# Redesigning a nanobody against a heme oxygenase

The target is a staphylobilin-producing heme oxygenase, a bacterial enzyme that degrades heme. All structures here are computed, and every verdict on binding is a prediction from a modeled interface, not a measurement.

Target sequence: MYIVHSTFVVPPEKAEEVIGIYHNRSKLVDKAQGFQRFLLLQNEKKQGELTVFMEWDSKEDFIRWVSSDEYKQIHDLEKKYPDKELAAIIPTITKFKVVAN

Starting nanobody: QVQLVESGGGLVQPGGSLRLSCAASGSISNIELMGWYRQAPGKQRELVAHISIYGYTNYADSVKGRFTISRDNAKNTVYLQMNSLKPEDTAVYYCNEGEFVIRPFGSPPGIRSISWGQGTQVTVSS

The two are predicted to dock like this:
């Protein structure tokens, strides 16, 4: 089991807009081999801090997906997003193997 | 830190072949992605090819069918076989260590560059 976090901070007044974008996210990753779960998480004490949570059966399944044309298609669509302040945000990426459950 | 050492550049005639090598050393246990970028005079650096630790490859459209990226895990070395070379392939070729990233918005590809080699010159000329 392999978990990836992508944590980014948006202006708090834009948090609802970003949450809405993820409610309407493309479901292409849901069909990927070894995909288990996608969540968007909000820090209860820092409303602008959001985390994309992804769970995979293995690291290879994650790498296969991020190497795929389907993944590139998702990024190409998101690159056209008109809010340049949001588009410039650089996330913190953390990758975990699961060592207990 | 990962150190990257390129070799194999040189002068070749159009239609010729070259093989570039990039040896990785140092903190190599967590390398996800290695690849080749090139920069021609007066142009921006562009992706040529990359290969993941599981062997998944990606190529620029301009080199598909002519270039092949491969890796030798025992030597921690990545190769770029360049066939049917053209004058427009003339550039400095850079080895790169990268990682896949998940971005909520913005720049493709979802790759962050970590380390660069110093580059090797490839010149295709009569």
């Amino acid at each position: 089991m392999y978990i990836v976090h992508s944590t980014f901070v948006v202006p708090p007044e834009k948090a609802e807009e970003v949450i809405g974008i993820y409610h309407n996210r493309s479901k292409l990753v849901d069909k990927a081999q070894g995909f288990q779960r996608f969540l968007l998480l909000q820090n209860e004490k820092k409303q602008g801090e959001l985390t994309v949570f992804m769970e995979w059966d293995s690291k290879e399944d994650f790498i296969r997906w991020v190497s795929s044309d389907e993944y590139k298609q998702i990024h190409d669509l998101e690159k056209k997003y008109p809010d340049k302040e949001l588009a410039a945000i650089i996330p913190t990426i953390t990758k975990f193997k699961v060592v207990a459950n | 830190q990962v150190q990257l050492v390129e070799s194999g550049g040189g002068l070749v005639q159009p239609g010729g072949s070259l093989r570039l090598s990039c040896a990785a050393s140092g903190s190599i246990s967590n390398i996800e992605l290695m690849g080749w970028y090139r920069q021609a005079p007066g142009k921006q650096r562009e992706l040529v090819a990359h290969i993941s630790i599981y062997g998944y490859t990606n190529y620029a459209d301009s080199v598909k069918g002519r270039f092949t990226i491969s890796r030798d895990n025992a030597k921690n070395t990545v190769y770029l076989q360049m066939n049917s070379l053209k004058p427009e392939d003339t550039a400095v070729y850079y080895c790169n260590e990268g990682e896949f990233v998940i971005r909520p918005f913005g720049s493709p590809p979802g790759i962050r560059s970590i380390s660069w080699g110093q580059g090797t010159q490839v010149t295709v000329s009569s």

Numbering runs sequentially along each chain, not by an antibody scheme. Residues belong to the nanobody unless marked as the target's.

The starting design rests Y54 and Y56 of CDR2 against a helix spanning target K59 to S67, while E32 of CDR1 and E99 of CDR3 form salt bridges with target K95. CDR3 supplies the rest of the interface, chiefly through nonpolar residues from F100 to F105. This is the first working design.

1. The first mutant combines S52Y, Y56V, F100Y and V101W. S52 grazes target I63, Y56 hydrogen-bonds to target R64, F100 lies against target I63 and V66, and V101 meets target Y71 and I93. Predicted binding is greatly reduced, and no reliable pose emerges. The enlarged side chains may crowd the interface.

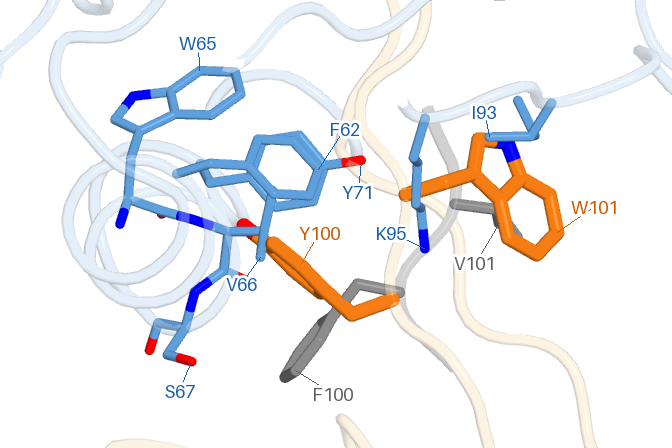
V101W and F100Y, overlaid on the earlier pose near target V66, Y71 and I93, with old side chains gray, new ones orange and target residues blue. In every panel, a dashed line is a polar contact in that particular model; a bond that most other predictions lack is treated as absent in the text.

2. Next come Y54W, Y56L and G110K. Y54 covers target K59, E60 and I63, Y56 covers target R64 and S67, and G110 brushes target Y71. The set is predicted to be very harmful. It cannot be placed with confidence, perhaps because CDR2 no longer matches the helix.

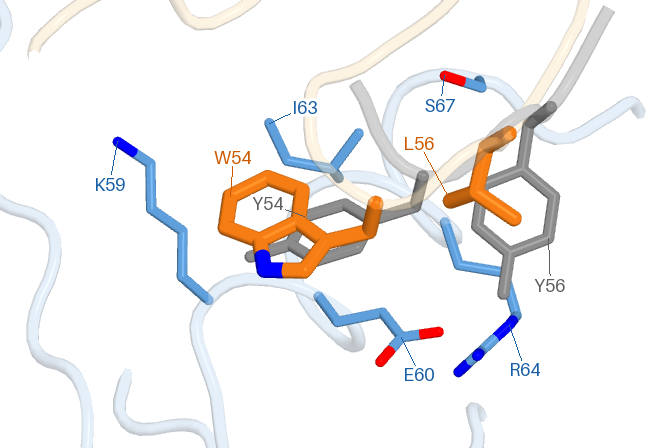
Y54W and Y56L beside target K59, E60, I63 and R64.

3. S52R and Y56M alter residues facing target I63 and R64. They accompany I102V, beside target M54 and F62, and F105Y, among target F8, V18, I21, Y81 and L86. Predicted binding is sharply reduced, with no dependable pose. Burying a hydroxyl in F105's nonpolar surroundings is one possible cost.

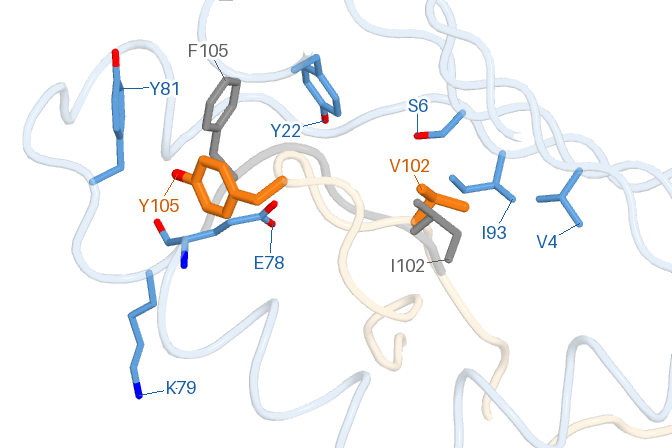
F105Y and I102V, overlaid on the earlier pose near target S6, Y22 and Y81.

4. F100V alone removes the ring lying on target I63 and V66, at a residue whose backbone bonds to target K95. It is predicted to be strongly deleterious, and the pose becomes uncertain. Short, branched valine probably cannot replace the ring's broad contact with the helix.

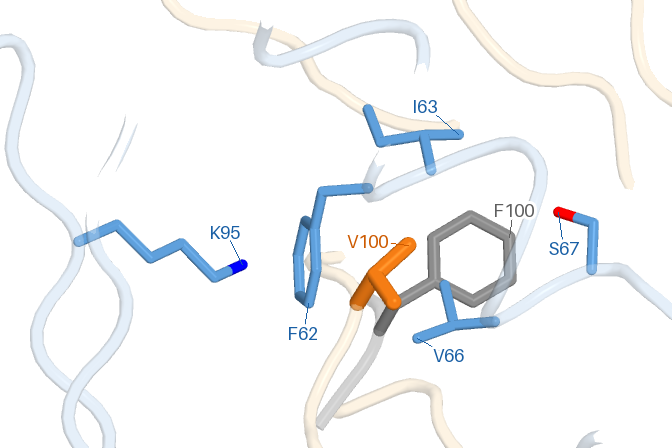
F100V near target I63, V66 and K95.

5. I102V alone trims a side chain touching target S6, M54, F62 and Y71. Predicted binding is essentially unchanged, and the mutation is not kept. Valine retains the backbone hydrogen bond to target S6 and packing against target S6 and F62, which apparently suffice.

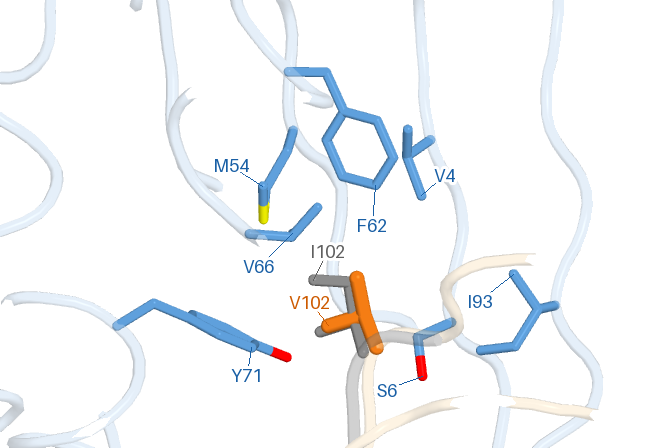
I102V among target S6, M54, F62 and Y71.

6. P109D replaces a CDR3 proline with no lasting target contact. The change is predicted to be neutral, so the working design stands. The aspartate only skims target H75 and probably remains mostly in solvent.

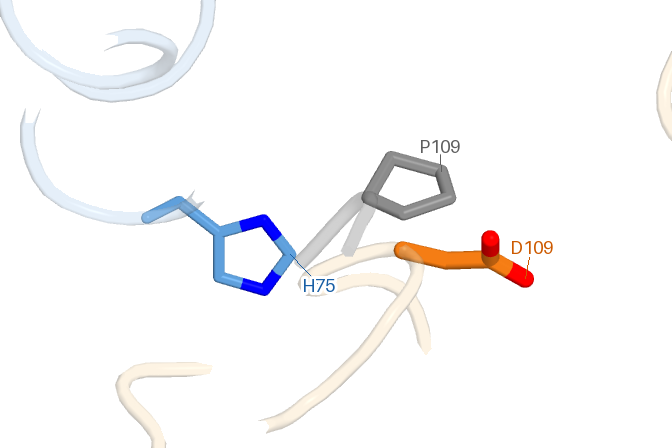
P109D beside target H75.

7. F100V, V101A, R103Q and F105L shrink residues that touch target I63, I93, P91 and L86, respectively. Predicted binding is greatly reduced, leaving no trustworthy pose. F100V could explain this by itself, as mutant 4 shows, so the others cannot be judged.

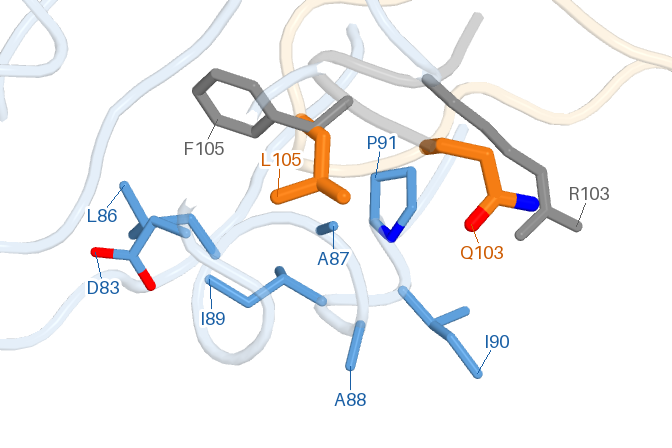
F105L and R103Q, overlaid on the earlier pose near target L86, A87 and P91.

8. This mutant carries Y56F, I102V, R103G and P108K. Y56 bonds to target R64, I102 touches target F62, R103 leans on target P91, and P108 grazes target H75 and K79. Predicted binding is improved, and all four mutations enter the working design. F56 gives up the hydrogen bond but spreads across target E60, I63, R64 and S67. V102 stays seated, G103 makes only faint contacts, and the K108 backbone bonds to target H75. Broader packing or a more flexible loop may help, though neither is tested separately.

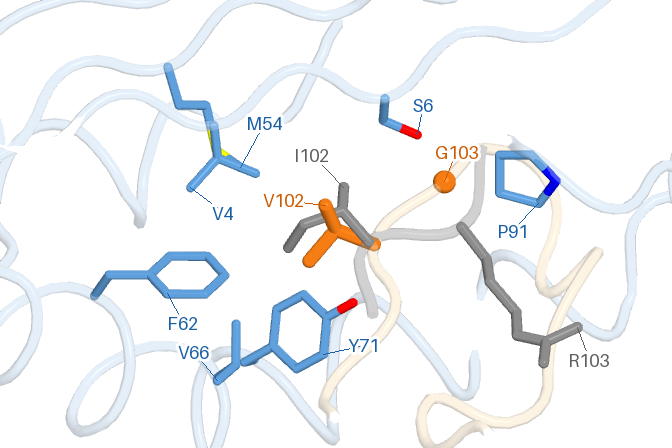
I102V and R103G near target S6, M54, F62 and P91.

9. Y54K, N58H, F100L and V101Y follow. Y54 and F100 both touch target I63, N58 brushes target S67 and K72, and V101 rests on target I93. The combination is predicted to be highly deleterious and yields no credible pose. Losing aromatic rings along the helix is a plausible cause, as is placing lysine near target K59.

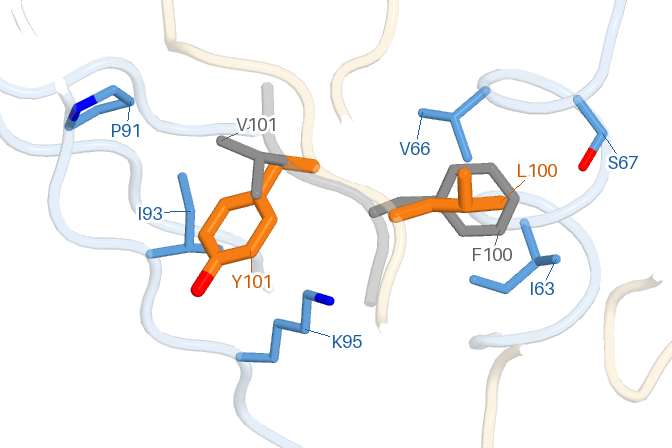
F100L and V101Y, overlaid on the earlier pose near target I63, V66 and I93.

10. F56E, F105V, S107V and R112M are made together. F56 lies along the helix, F105 nestles among target V18, I21, Y81, L86 and A87, S107 bonds to the backbone of target I89, and R112 has no stable partner. Predicted binding is much reduced. E56 touches only target R64 and S67. V105 keeps just target I21, adding a backbone bond to target Y22, while V107 meets target F8 and P91. Lost aromatic packing probably outweighs these gains.

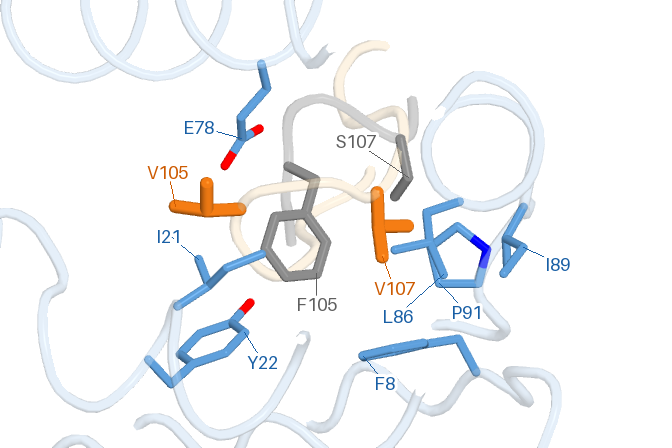
F105V and S107V near target F8, I21, Y22 and P91, with the old binder overlaid on the new pose.

11. The next mutant has E32I, E99P, V102R and G106P. Both glutamates pair with target K95, V102 touches target M54, F62 and Y71, and G106 skims target H75, E78 and K79. These changes are predicted to be severely harmful, and no pose is convincing. Removing the salt bridges, putting arginine in a nonpolar site and restricting the backbone with prolines could each contribute.

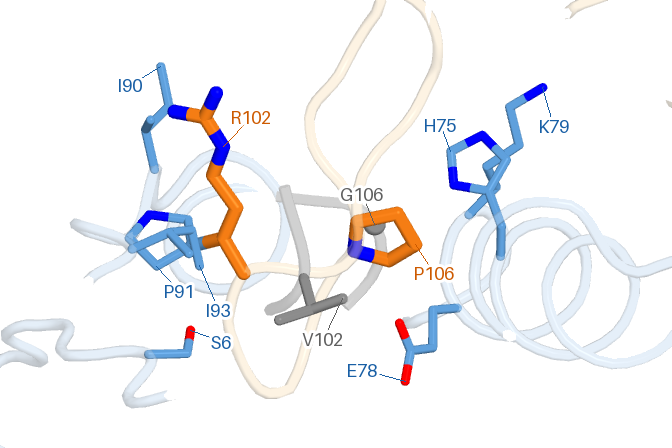
V102R and G106P near target S6, H75, E78 and P91.

12. Y54F removes the hydroxyl from the ring covering target K59, E60 and I63. It is predicted to be harmless but brings no clear gain and is not adopted. Phenylalanine keeps the same neighbors, suggesting that the ring does the work.

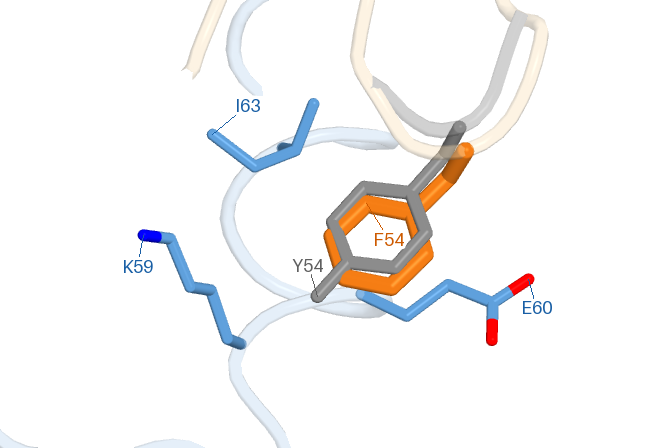
Y54F against target K59, E60 and I63.

13. F100V, at target I63 and V66, is joined by G103N, P109Q and G110H. The glycines make only glancing contacts, and the P109 backbone bonds to target H75. Predicted binding is greatly reduced. Although H110 engages target Y71 and H75, Q109 loses its contact and F105 leaves target Y81. V100 still reaches the helix, but mutant 4 suggests that it substitutes poorly for the ring.

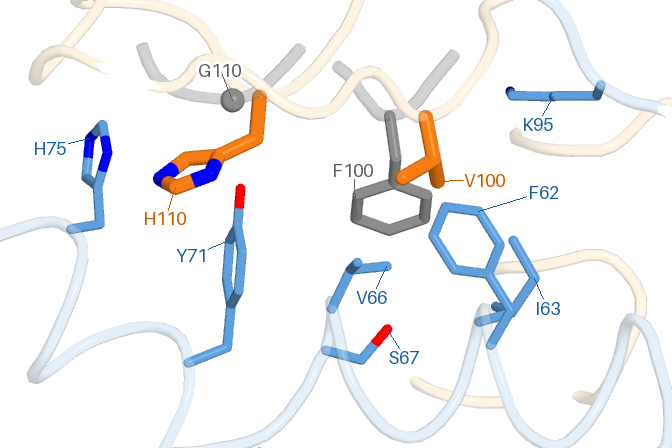
F100V and G110H near target I63, V66, Y71 and H75.

14. S29A and I114Y alter residues without persistent target contacts, while P109D replaces the proline bonded to target H75. The trio is predicted to be beneficial and joins the working design. A29 and Y114 stay off the target, and D109 hardly reaches it. Elsewhere, hydrogen bonds appear from N58, K108 and G110 to target S67, K79 and H75, respectively. The benefit seems indirect, and P109D alone was neutral in the starting design.

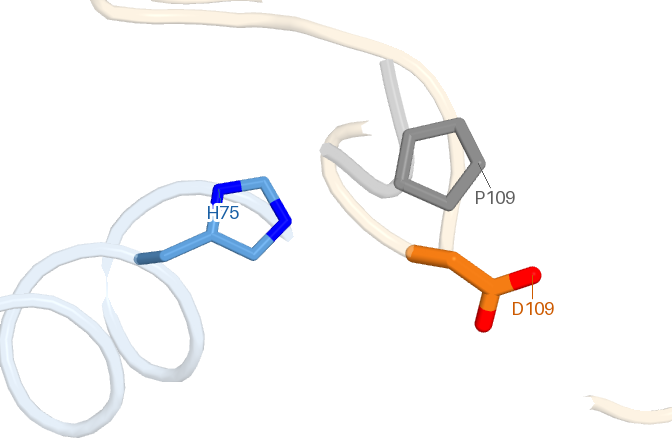
P109D next to target H75.

15. E32D, F56R and V101F come next. E32 pairs with target K59 and K95 and touches target I63, F56 spans target E60 to S67, and V101 meets target P91 and I93. Predicted binding is steeply reduced. D32 keeps the salt bridges but loses the packing, R56 sits close to target R64, and F101 adds contacts with target Y71 and H75. Repulsion between the arginines may contribute, along with the loss of F100's backbone bond to target K95.

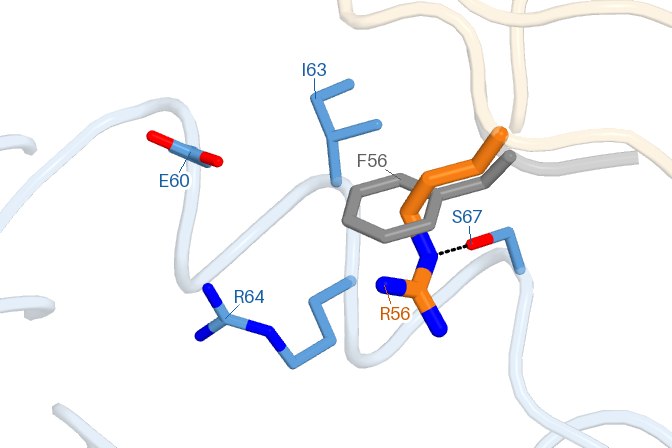
F56R beside target E60, I63, R64 and S67.

16. L33V shortens a CDR1 residue that has no regular contact with the target. Predicted binding is improved, and the mutation is carried forward. V33 also stays clear, but N58 gains a hydrogen bond and framework K64 a salt bridge, both with target D69. The K108 backbone bonds to target H75 again, while F56 and F105 shed some packing. A change within the nanobody may adjust how it sits.

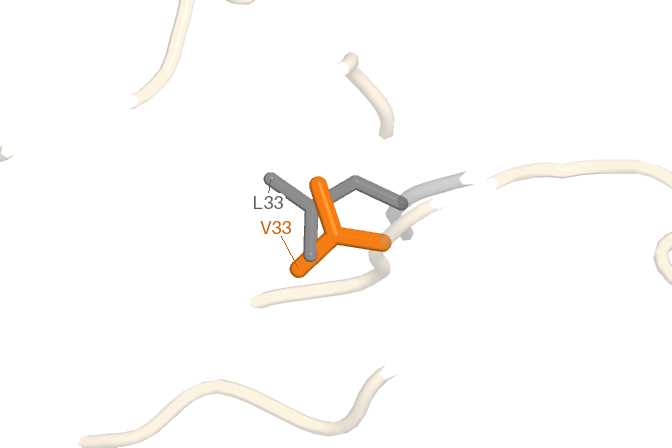
L33V, with no target residue close enough to be drawn.

17. This mutant combines P104V, D109Q and R112L. P104 rests on target Y22, D109 grazes target H75 and K79, and R112 now bonds to the backbone of target P91. The set is predicted to be harmful. V104 still touches target Y22 and Q109 remains peripheral, but L112 only brushes target I90. The lost arginine bond or the loss of proline's rigidity may be responsible.

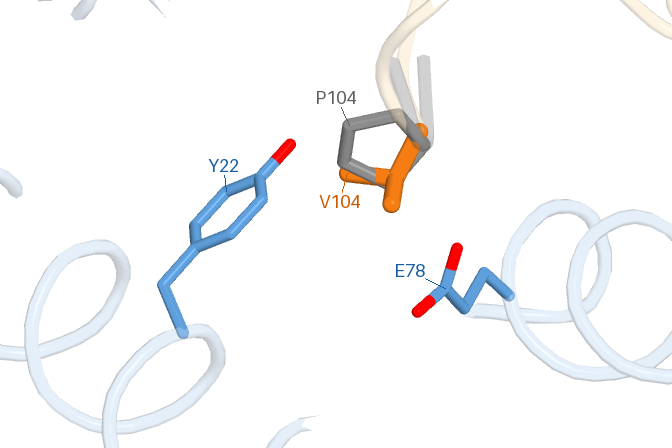
P104V near target Y22 and E78.

18. Y59V, F100K, V102I and F105I are tried together. The Y59 backbone bonds to target K72, F100 covers target I63, V66 and S67, V102 touches target M54 and F62, and F105 meets target V18, Y81, L86 and A87. Predicted binding is greatly reduced. V59 disengages, I105 misses target V18, and the links to target D69 vanish. K100 still lies on the helix but lacks a flat nonpolar face. I102 is an unlikely culprit, given mutant 5.

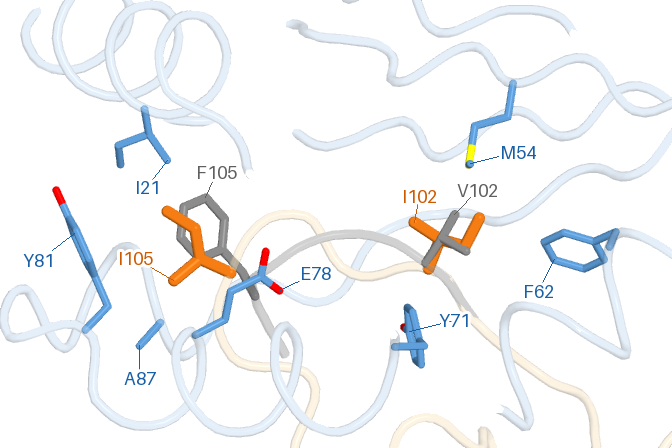
V102I and F105I among target M54, F62, Y81 and A87.

19. F56M replaces the ring on target E60, I63 and R64, alongside D109T and G110E. D109 skims target H75, to which the G110 backbone bonds. Predicted binding is reduced. M56 reaches only target R64, T109 stays peripheral, and E110 leans on target H75. Backbone bonds to that histidine from positions 107, 108 and 110 disappear, so both a reshaped loop and thinner helix packing may matter.

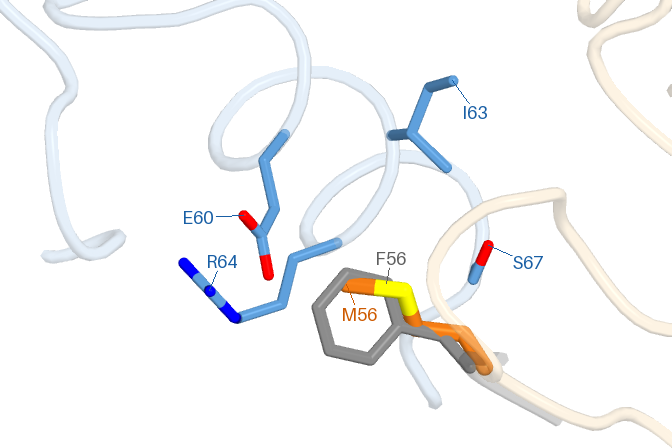
F56M beside target E60, I63, R64 and S67.

The best design overall is mutant 16, whose predicted binding is greatly improved over the start. It carries S29A, L33V, Y56F, I102V, R103G, P108K, P109D and I114Y.

Final nanobody: QVQLVESGGGLVQPGGSLRLSCAASGSIANIEVMGWYRQAPGKQRELVAHISIYGFTNYADSVKGRFTISRDNAKNTVYLQMNSLKPEDTAVYYCNEGEFVVGPFGSKDGIRSYSWGQGTQVTVSS

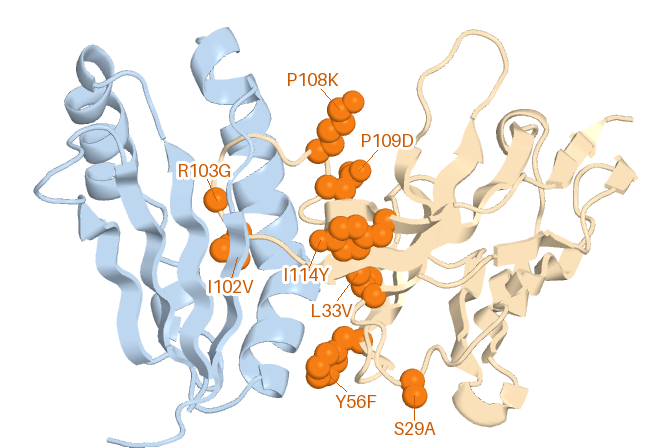
The final complex, with the target pale blue, the nanobody pale orange and side chains that differ from the start as orange spheres.

The predictions favor aromatic rings along the helix around target I63: phenylalanine at 100, tyrosine or phenylalanine at 54, and phenylalanine at 56. They also favor valine or isoleucine at 102, against target M54 and F62, and phenylalanine at 105, beside target V18, Y81 and L86. Single mutations support the choices at 54, 100 and 102, whereas those at 56 and 105 rest on combinations.

Around this core, the favored design keeps acidic residues at 32 and 99 for target K95, offers N58 and K64 to target D69, and presents the backbone of S107, K108 and G110 to target H75. Valine at 33 is predicted to help without direct contact. The clearest change to avoid is valine at 100. More tentatively, the predictions argue against stripping the other rings, enlarging V101, or putting charges at 56, 100 or 102.